# Antibody Fv variants against a Bacteroidota carrier domain-containing protein

The target is a carrier domain-containing protein from a Bacteroidota bacterium, possibly one domain of it: MKAVDPVEFINHIRELLELEDSVEINLDSKHSDIEEWDSLVVLSFMAMVKEEYGVEIGGEDVRKATTLRHFYELISHKPLVNIEKK

The starting Fv, numbered sequentially along each chain, is: VH: EVQLVESGGGLVQPGGSLRLSCAASGFIFRIYRLHWVRQAPGKGLEWVAGIRIFRGKTYYADSVKGRFTISADTSKNTAYLQMNSLRAEDTAVYYCARDTLPHRFVFDYWGQGTLVTVSS VL: DIQMTQSPSSLSASVGDRVTITCRASQDIGKYVAWYQQKPGKAPKLLISWKGRLESGVPSRFSGSGSGTDFTLTISSLQPEDFATYYCQQYYNPPATFGQGTKVEIK

Predicted complex (target, then binder):
Amino acid sequence: MKAVDPVEFINHIRELLELEDSVEINLDSKHSDIEEWDSLVVLSFMAMVKEEYGVEIGGEDVRKATTLRHFYELISHKPLVNIEKK
Amino acid sequence: EVQLVESGGGLVQPGGSLRLSCAASGFIFRIYRLHWVRQAPGKGLEWVAGIRIFRGKTYYADSVKGRFTISADTSKNTAYLQMNSLRAEDTAVYYCARDTLPHRFVFDYWGQGTLVTVSS
Amino acid sequence: DIQMTQSPSSLSASVGDRVTITCRASQDIGKYVAWYQQKPGKAPKLLISWKGRLESGVPSRFSGSGSGTDFTLTISSLQPEDFATYYCQQYYNPPATFGQGTKVEIK
Repeated sequence: MKAVDPVEFINHIRELLELEDSVEINLDSKHSDIEEWDSLVVLSFMAMVKEEYGVEIGGEDVRKATTLRHFYELISHKPLVNIEKK
Repeated sequence: EVQLVESGGGLVQPGGSLRLSCAASGFIFRIYRLHWVRQAPGKGLEWVAGIRIFRGKTYYADSVKGRFTISADTSKNTAYLQMNSLRAEDTAVYYCARDTLPHRFVFDYWGQGTLVTVSS
Repeated sequence: DIQMTQSPSSLSASVGDRVTITCRASQDIGKYVAWYQQKPGKAPKLLISWKGRLESGVPSRFSGSGSGTDFTLTISSLQPEDFATYYCQQYYNPPATFGQGTKVEIK
């Protein structure tokens, strides 16, 4: 539904994690294989997804996803939530 | 609402020290980065220091490295800037700012600023 | 460090005018530019971030464009509340650096 650029999506994750250039990630990467990915990053990721893509995802969505592709596909199909709480 | 409130500014002699505080509210403190950005009277903006709170990773402008230390206390939702060996050129309004996620250094919320004057 | 050179340093304009402020980076920074508005005695306010995104509550008369080294902030029809100083800022690589500012004054 939404046109989410997969290259931009991966770059946003790189920025969120502050990965060094030598670290390679792509849509087939498993978040469990990424050293920098921990429970506090999960909170940061959920906040980023809301701010950057207008989509709310929860801890269950994150727990069920195995690869970054799963997140990409989830974000691409979820409805936008533009109304911010006070 | 997101709020950042700076305090601790004042008049100090060259070579002196001062500690600034930035009290934060309205967001999950530990998942964001906080920064200090300063503005000398009548001048533009200069980024000074930043901290990625939950990692404790710190960043400094070359002009302040070795003299300033940024830190955060998650139990108090407060960031600090310890400024040592102060110089006249450090005179400025110091703003606390939060960056966005994922973009480090895009400052979406700012405090009101606190004035630091370094003068004999 | 990446230098950001803003032009002009100041300008005078009337309400309703189209205003253009430019910013040049000392190296290719892609689209990693942000624009801020600052009124006297106040903190800066983020107007435009990544890829020209207008921040919440910023009027649609503001727009950002550019890529690489040359960037532009445009105010399509200047309003009384727009008289302020504007800053560009790169966030491609640390340290974050700002342009020197452009003061927009009433003609």

All structures and effects on binding are computed predictions, and none has been tested experimentally.

## CDR-H3 against the target helices

VH Pro102Leu + VL Tyr32Phe + VL Arg53Lys is predicted to bind much more weakly than the starting design, which remains the running best. Originally, VH Pro102 nestles among target His12, Glu15, Leu16, Met48 and Glu52, VL Tyr32 hydrogen-bonds to target Glu15, and VL Arg53 pairs with target Glu52. Leucine adds bulk and phenylalanine lacks the hydroxyl, but the variant cannot be placed reliably, so the cause stays open.

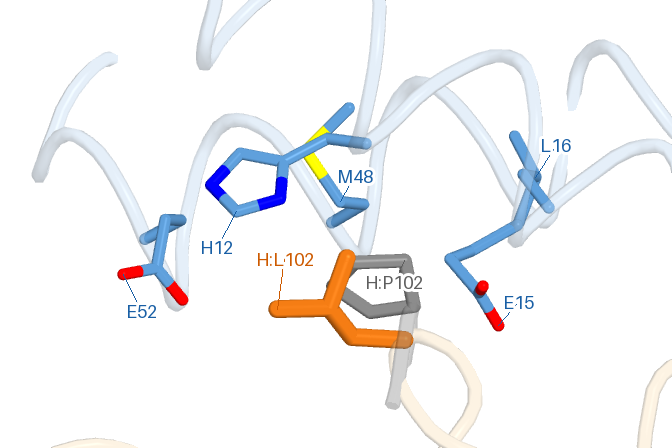
VH Pro102Leu, with the old side chain gray, the new one orange, and target His12, Glu15, Leu16, Met48 and Glu52 blue. The close-ups each come from a single predicted structure, whose polar contacts are dashed; the text counts only contacts that most of the models share.

VH Pro102Ser + VL Tyr92Arg is predicted to bind much more tightly and becomes the running best. Serine stays against target His12, Met48 and Glu52, adding hydrogen bonds from its backbone to His12 and its side chain to Glu52. Proline has neither a backbone NH nor a hydroxyl, so serine plausibly suits this partly polar site better. Elsewhere, VH Arg98 gains a salt bridge to target Glu51, while VH His103 and VL Tyr32 lose their hydrogen bonds to target Glu15. VL position 92 makes no lasting contact before or after, though its new charge may contribute.

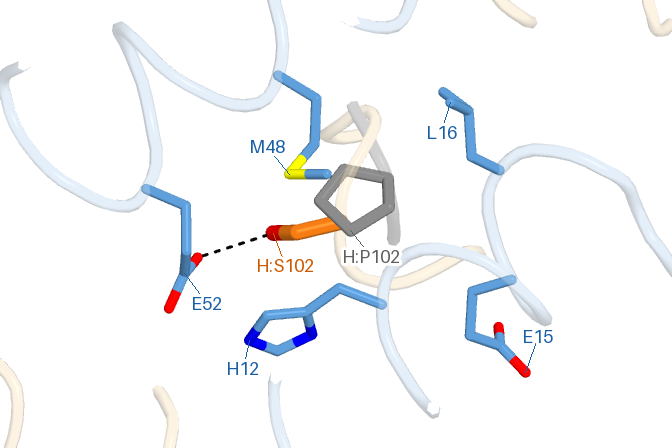
VH Pro102Ser among target His12, Glu15, Leu16, Met48 and Glu52.

With VH Leu101Phe + VL Tyr32Pro, the Fv is predicted to bind more weakly. Phenylalanine meets the same target residues as leucine: Leu16, Ser44, Ala47 and Met48. Proline removes the hydrogen bond that VL Tyr32 now makes to target Asn11, and target Glu51 loses its bonds to VH Tyr32 and VH Arg98. Either the larger ring or a distorted CDR-L1 could be responsible.

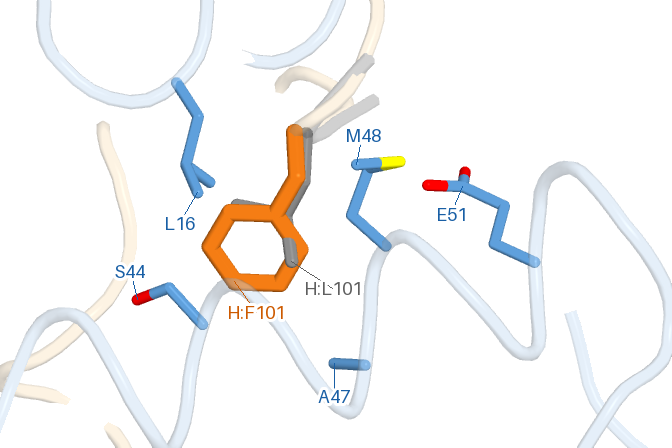
VH Leu101Phe beside target Leu16, Ser44, Ala47, Met48 and Glu51.

## CDR-H2 and target Glu18

VH Arg52Asn + VH Phe54Leu + VH His103Ala is predicted to bind more tightly, and all three substitutions are carried forward. Asparagine gives up arginine's salt bridge to target Glu18 and its bonds to the target backbone at Leu16 and Leu17, hydrogen-bonding to Glu18 instead. Leucine keeps target Leu40 and adds Val41, while alanine leaves target His12 and only grazes Glu15. VH Arg33 also gains a bond to the backbone of target Glu15. Smaller side chains may let the loops settle better, but their contributions cannot be separated.

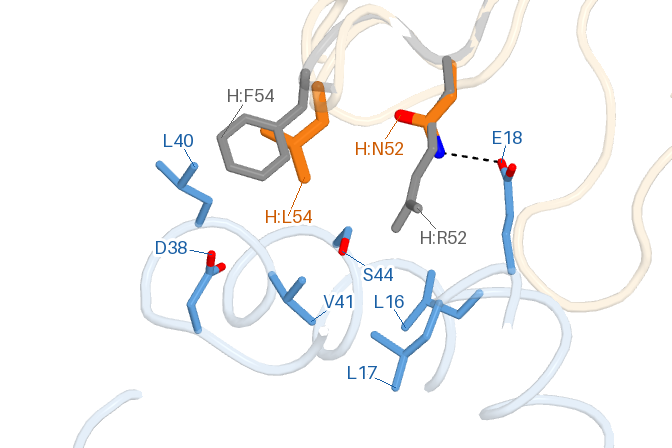
VH Arg52Asn + VH Phe54Leu near target Leu16, Leu17, Glu18, Leu40 and Val41.

## The light chain and the interface rim

VH Arg30Gly + VH Thr100Pro + VL Asn93Arg leaves predicted binding about the same, so the running best stands. VH Arg30 only brushes target Leu43, and neither new VH residue makes a stable contact. VL Arg93 forms a salt bridge with target Asp21, which asparagine does not engage. Losses elsewhere, including the bridge from VH Arg98 to target Glu51, may offset it.

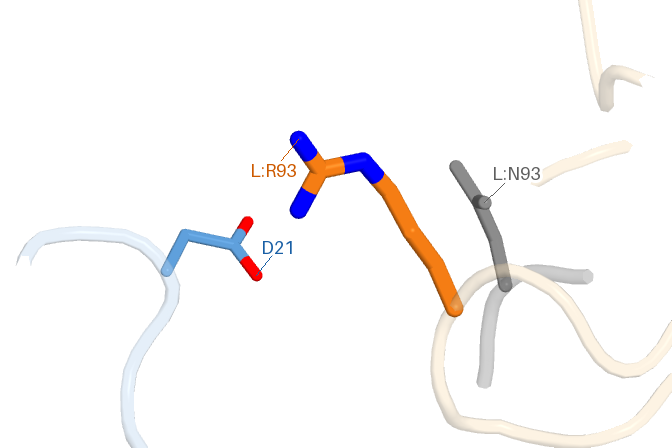
VL Asn93Arg beside target Asp21.

VH Thr100Pro + VL Asn93Arg is also predicted to bind about as tightly as the running best. The bridge to target Asp21 forms again, and packing against target Val41 and Lys86 is lost in both variants. Their only difference is VH Arg30Gly, which therefore seems to matter little.

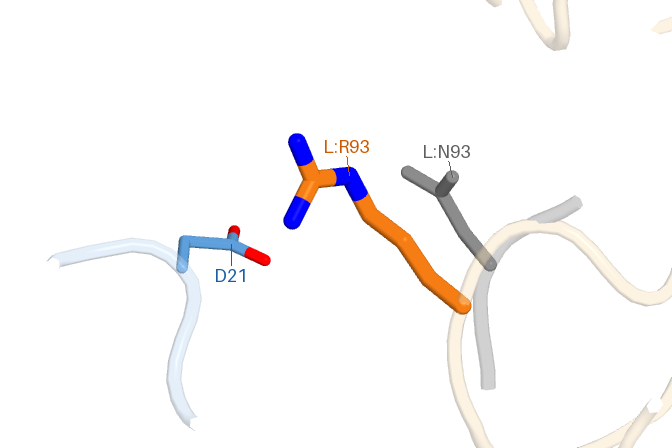
VL Asn93Arg with target Asp21.

For VH Thr100Pro + VL Glu55Ala + VL Asn93Arg, predicted binding is again essentially unchanged. The bridge to target Asp21 recurs, alanine removes the one between VL Glu55 and target Lys85, and VH Arg55 loses its own to target Asp38. Such pairs may be worth little individually because water competes for the charges.

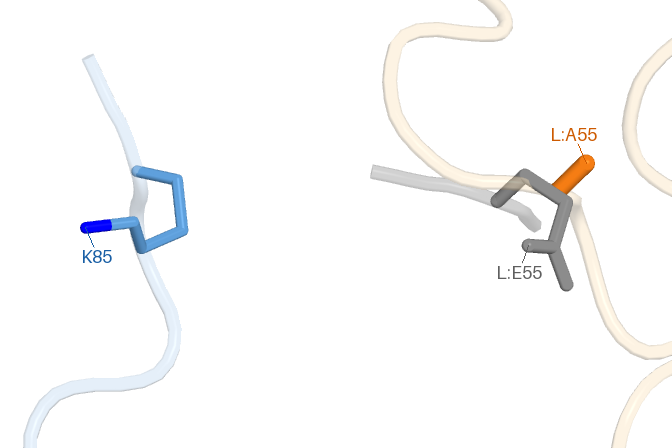
VL Glu55Ala beside target Lys85.

VL Lys31Asn + VL Pro94Arg makes no appreciable difference to predicted binding and is not kept. Neither position holds a contact before or after. Target Glu8 trades packing with VL Trp50 for a salt bridge with VL Arg53, apparently without net benefit.

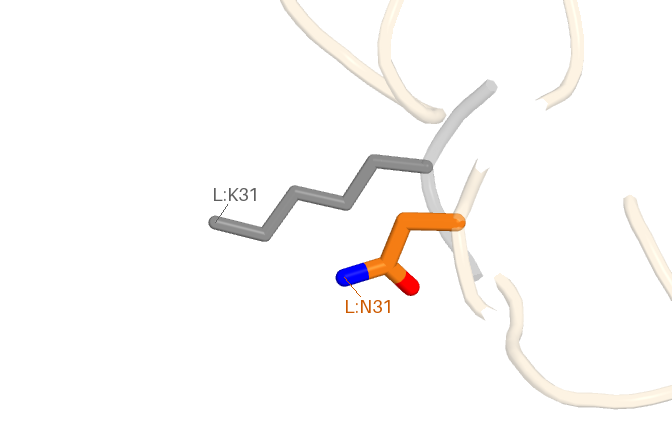
VL Lys31Asn, with no target residue near enough to draw.

## The heavy-chain loops and their neighbors

VH Ser102Phe + VL Trp50Arg is predicted to bind much more weakly. Phenylalanine keeps serine's packing partners and the backbone bond to target His12, but loses the hydrogen bond to target Glu52. Arginine replaces tryptophan's packing against target Glu8 with salt bridges to Glu8 and Glu52 and a hydrogen bond to His12. These look attractive, yet crowding by phenylalanine or loss of the broad tryptophan surface may outweigh them.

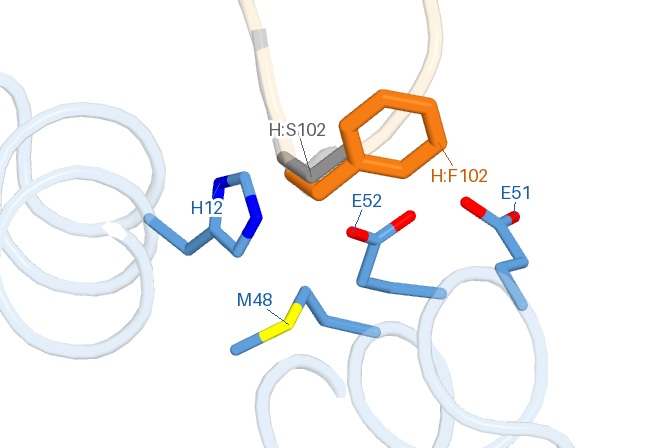
VH Ser102Phe among target His12, Met48, Glu51 and Glu52.

The variant VH Ser102Leu + VH Ala103Asp + VH Tyr109Gln is likewise predicted to bind much more weakly. It yields no dependable complex, so any explanation rests on the old contacts. Leucine cannot reproduce serine's bond to target Glu52, aspartate would put a negative charge near target Glu15, and glutamine removes a ring that lies against target Lys86.

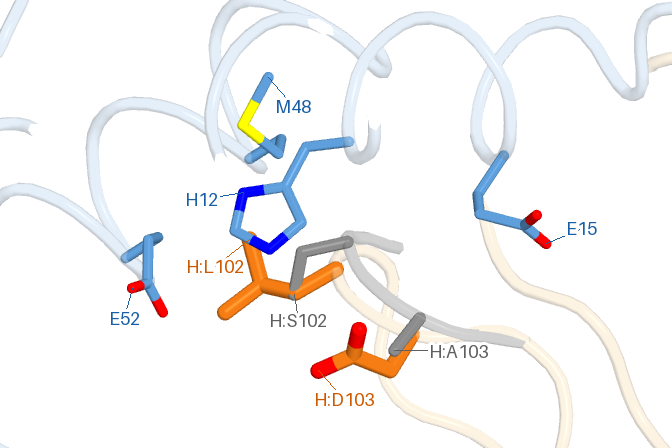
VH Ser102Leu + VH Ala103Asp near target His12, Glu15, Met48 and Glu52.

With VH Ile31Leu + VH Leu54Tyr + VH Arg104Leu + VL Tyr32Trp, predicted binding is weaker. VH Leu31 keeps target Leu43 and Ser44, adding a backbone bond to the latter. VH Tyr54 leaves target Leu40, reaches Leu16 and Ser44, and bonds to the Leu16 backbone. VL Trp32 gains a hydrogen bond to target Glu15, while VH Leu104 forfeits the salt bridge to that residue. The new bonds may not repay the loss of a positive charge beside target Glu15 and Glu18.

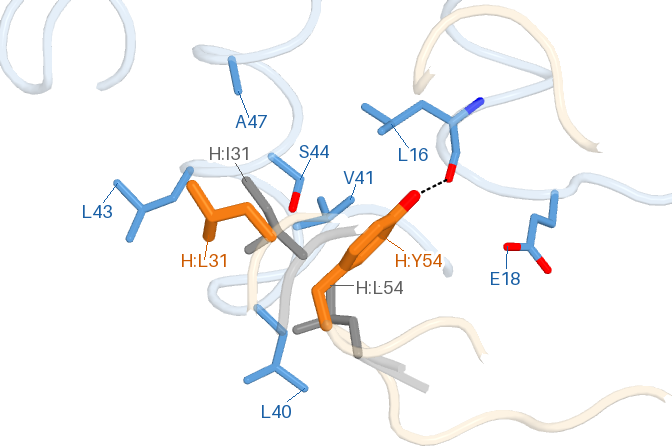
VH Leu54Tyr + VH Ile31Leu near target Leu16, Leu40, Val41, Leu43 and Ser44.

VH Arg55Gly + VH Leu101Met + VL Glu55His is predicted to bind far more weakly. Glycine loses arginine's bond to the backbone of target Glu36 and its bridge to Asp38. Methionine keeps leucine's partners and adds target Ser44, while histidine drops the bridge to target Lys85. An earlier variant loses both bridges without penalty, so likelier causes are the missing backbone bond, a looser CDR-H2 or the more flexible methionine.

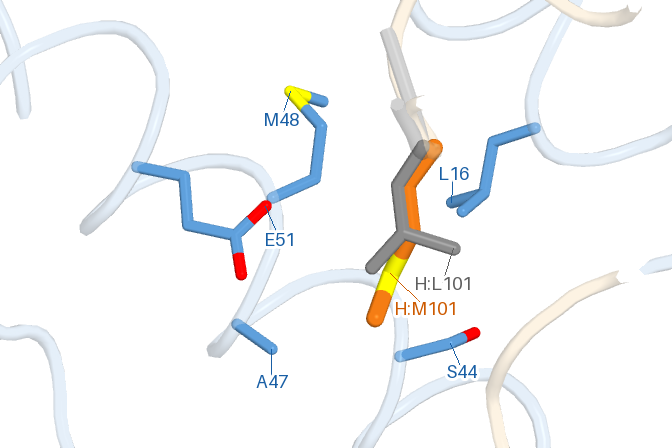
VH Leu101Met beside target Leu16, Ser44, Ala47, Met48 and Glu51.

For VH Arg33Ser + VH Ser102Asn + VH Tyr109Trp, the prediction is much weaker binding, and the running best is unchanged. The modeled placement is too uncertain to show new contacts. Serine cannot replace the salt bridge from VH Arg33 to target Glu18, and asparagine, although polar, may be too large at VH position 102. Tryptophan's effect near target Lys86 is unknown.

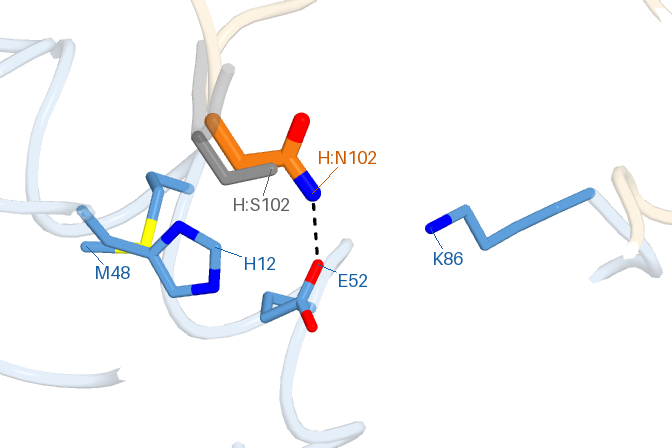
VH Ser102Asn with target His12, Met48, Glu52 and Lys86.

## The base of CDR-H3 and the CDR-L3 loop

VH Arg30Gly + VH Asp108Ala + VL Glu55Ala is predicted to bind about as tightly as the running best and is set aside. It removes glancing contacts with target Leu43 and Lys86 and the bridge to Lys85, all apparently dispensable. VH Leu101 gains a backbone-to-backbone hydrogen bond with target Leu16.

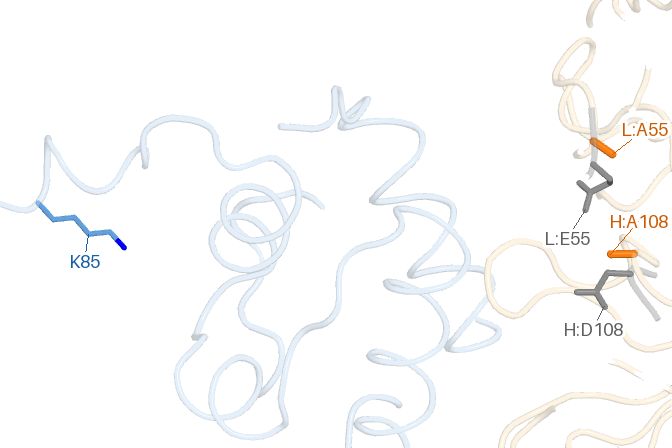
VH Asp108Ala + VL Glu55Ala near target Lys85.

VH Asp108Ala + VL Tyr91His + VL Asn93Arg + VL Pro94Arg is predicted to bind more tightly and becomes the running best. Of the new residues, only VL Arg93 holds a contact, pairing with target Asp21, where VL Arg92 now joins it. The backbone bond between VH Leu101 and target Leu16 reappears, though some contacts with target Val41, Glu51 and Lys86 go. A more positive Fv plausibly suits this acidic surface. Still, every substitution except VL Tyr91His has appeared in a neutral variant, so the gain could come from that histidine or from the combination.

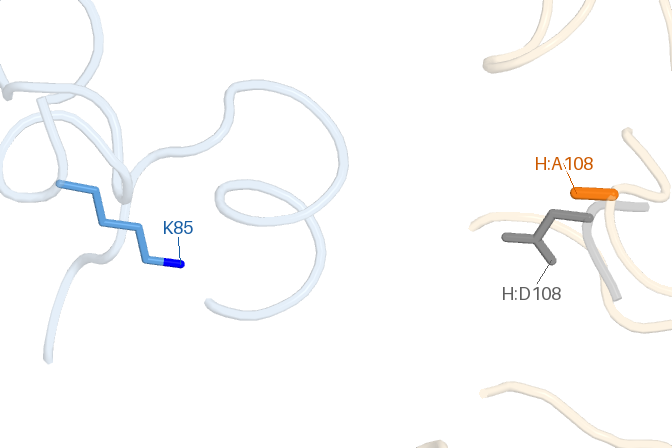
VH Asp108Ala near target Lys85.

## The patch around target Leu16, Ala47 and Met48

VH Arg98Asn + VH Leu101Asn + VL Arg93Lys is predicted to bind more weakly than this running best. VH Asn101 retains target Leu16 and Met48 but loses Ala47, and a polar amide probably fits this nonpolar patch poorly. VL Lys93 only skims target Asp21, and VH Asn98 gives up a faint contact with target Glu51.

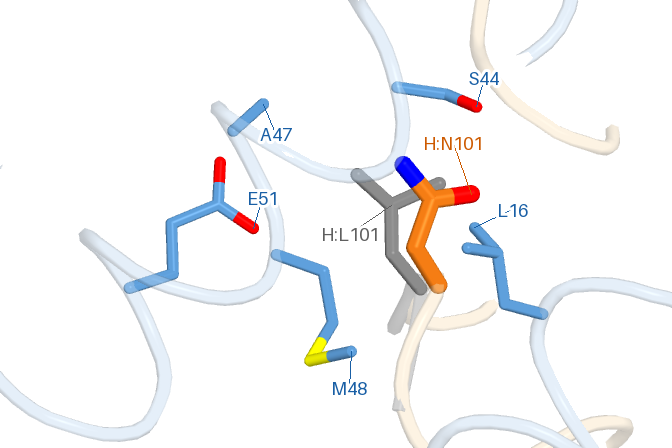
VH Leu101Asn beside target Leu16, Ser44, Ala47, Met48 and Glu51.

With VH Arg33Met + VH Leu54Val + VH Leu101Met, the Fv is predicted to bind much more weakly. VH Met33 rests against target Glu18 without arginine's salt bridge or its bond to the Glu15 backbone. The shorter valine scarcely reaches target Leu40, and VH Met101 trades target Ala47 for Ser44 and loses the backbone bond to Leu16. VH Ser102 and VH Arg104 also lose polar contacts with target His12 and Glu15, respectively, suggesting that the disturbance spreads along CDR-H3.

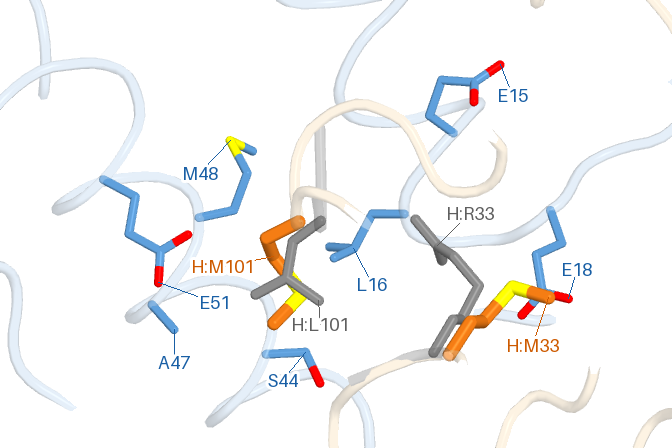
VH Leu101Met + VH Arg33Met near target Glu15, Leu16, Glu18, Ser44, Ala47 and Met48.

VH Leu101Phe + VL Arg93Lys gives weaker predicted binding. Phenylalanine keeps leucine's contacts and adds target Ser44, but VH Tyr32 loses its hydrogen bond to target Glu51, as in the earlier variant with this ring. That recurrence suggests the ring displaces its neighbors. Lysine again fails to hold the bridge to target Asp21, so either substitution may be at fault.

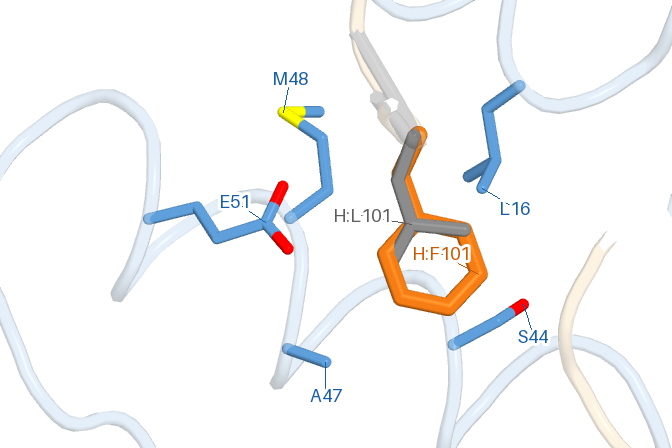
VH Leu101Phe with target Leu16, Ser44, Ala47, Met48 and Glu51.

## The whole interface

The best design overall carries VH Arg52Asn + VH Phe54Leu + VH Pro102Ser + VH His103Ala + VH Asp108Ala + VL Tyr91His + VL Tyr92Arg + VL Asn93Arg + VL Pro94Arg. It is predicted to bind much more tightly than the starting design, through a confidently modeled interface.

Its sequence is: VH: EVQLVESGGGLVQPGGSLRLSCAASGFIFRIYRLHWVRQAPGKGLEWVAGINILRGKTYYADSVKGRFTISADTSKNTAYLQMNSLRAEDTAVYYCARDTLSARFVFAYWGQGTLVTVSS VL: DIQMTQSPSSLSASVGDRVTITCRASQDIGKYVAWYQQKPGKAPKLLISWKGRLESGVPSRFSGSGSGTDFTLTISSLQPEDFATYYCQQHRRRPATFGQGTKVEIK

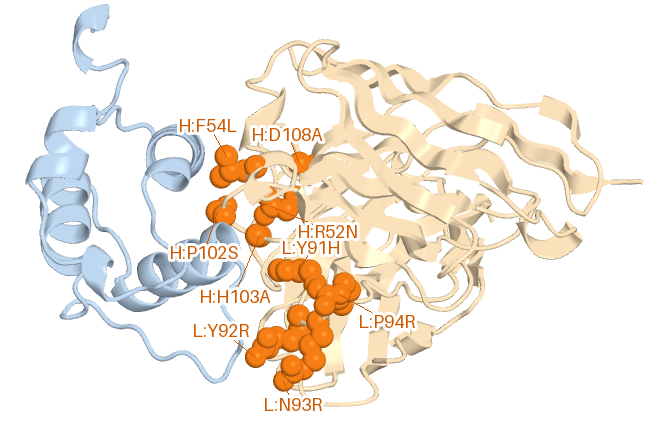
The final complex, with the target pale blue, the Fv pale orange and the substituted side chains as orange spheres.

The predictions favor a compact CDR-H3 tip, with leucine at VH 101 against target Leu16, Ala47 and Met48, and a small hydrogen-bonding serine at VH 102 beside target His12 and Glu52. Aliphatic side chains at VH 28, 31 and 54 cover the target helix around Leu40 and Leu43.

Around this core, the models favor positive charges and hydrogen-bond donors. VH Arg33, VH Asn52, VH Tyr59 and VH Arg104 engage the patch formed by target Glu15 and Glu18, and VH Tyr32 bonds to target Glu51. VH Arg55 meets target Glu36 and Asp38, VL Arg53 meets target Glu52, and VL Arg92 and VL Arg93 share target Asp21. VL Trp50 lays an aromatic surface against target His12 and Glu15.

Because substitutions come in groups, these preferences are inferences. The predictions argue against enlarging VH Ser102, replacing VH Leu101 with phenylalanine, methionine or asparagine, and removing arginine from VH 33, 55 or 104. They also give little reason to expect that one extra salt bridge at the rim will tighten binding by itself.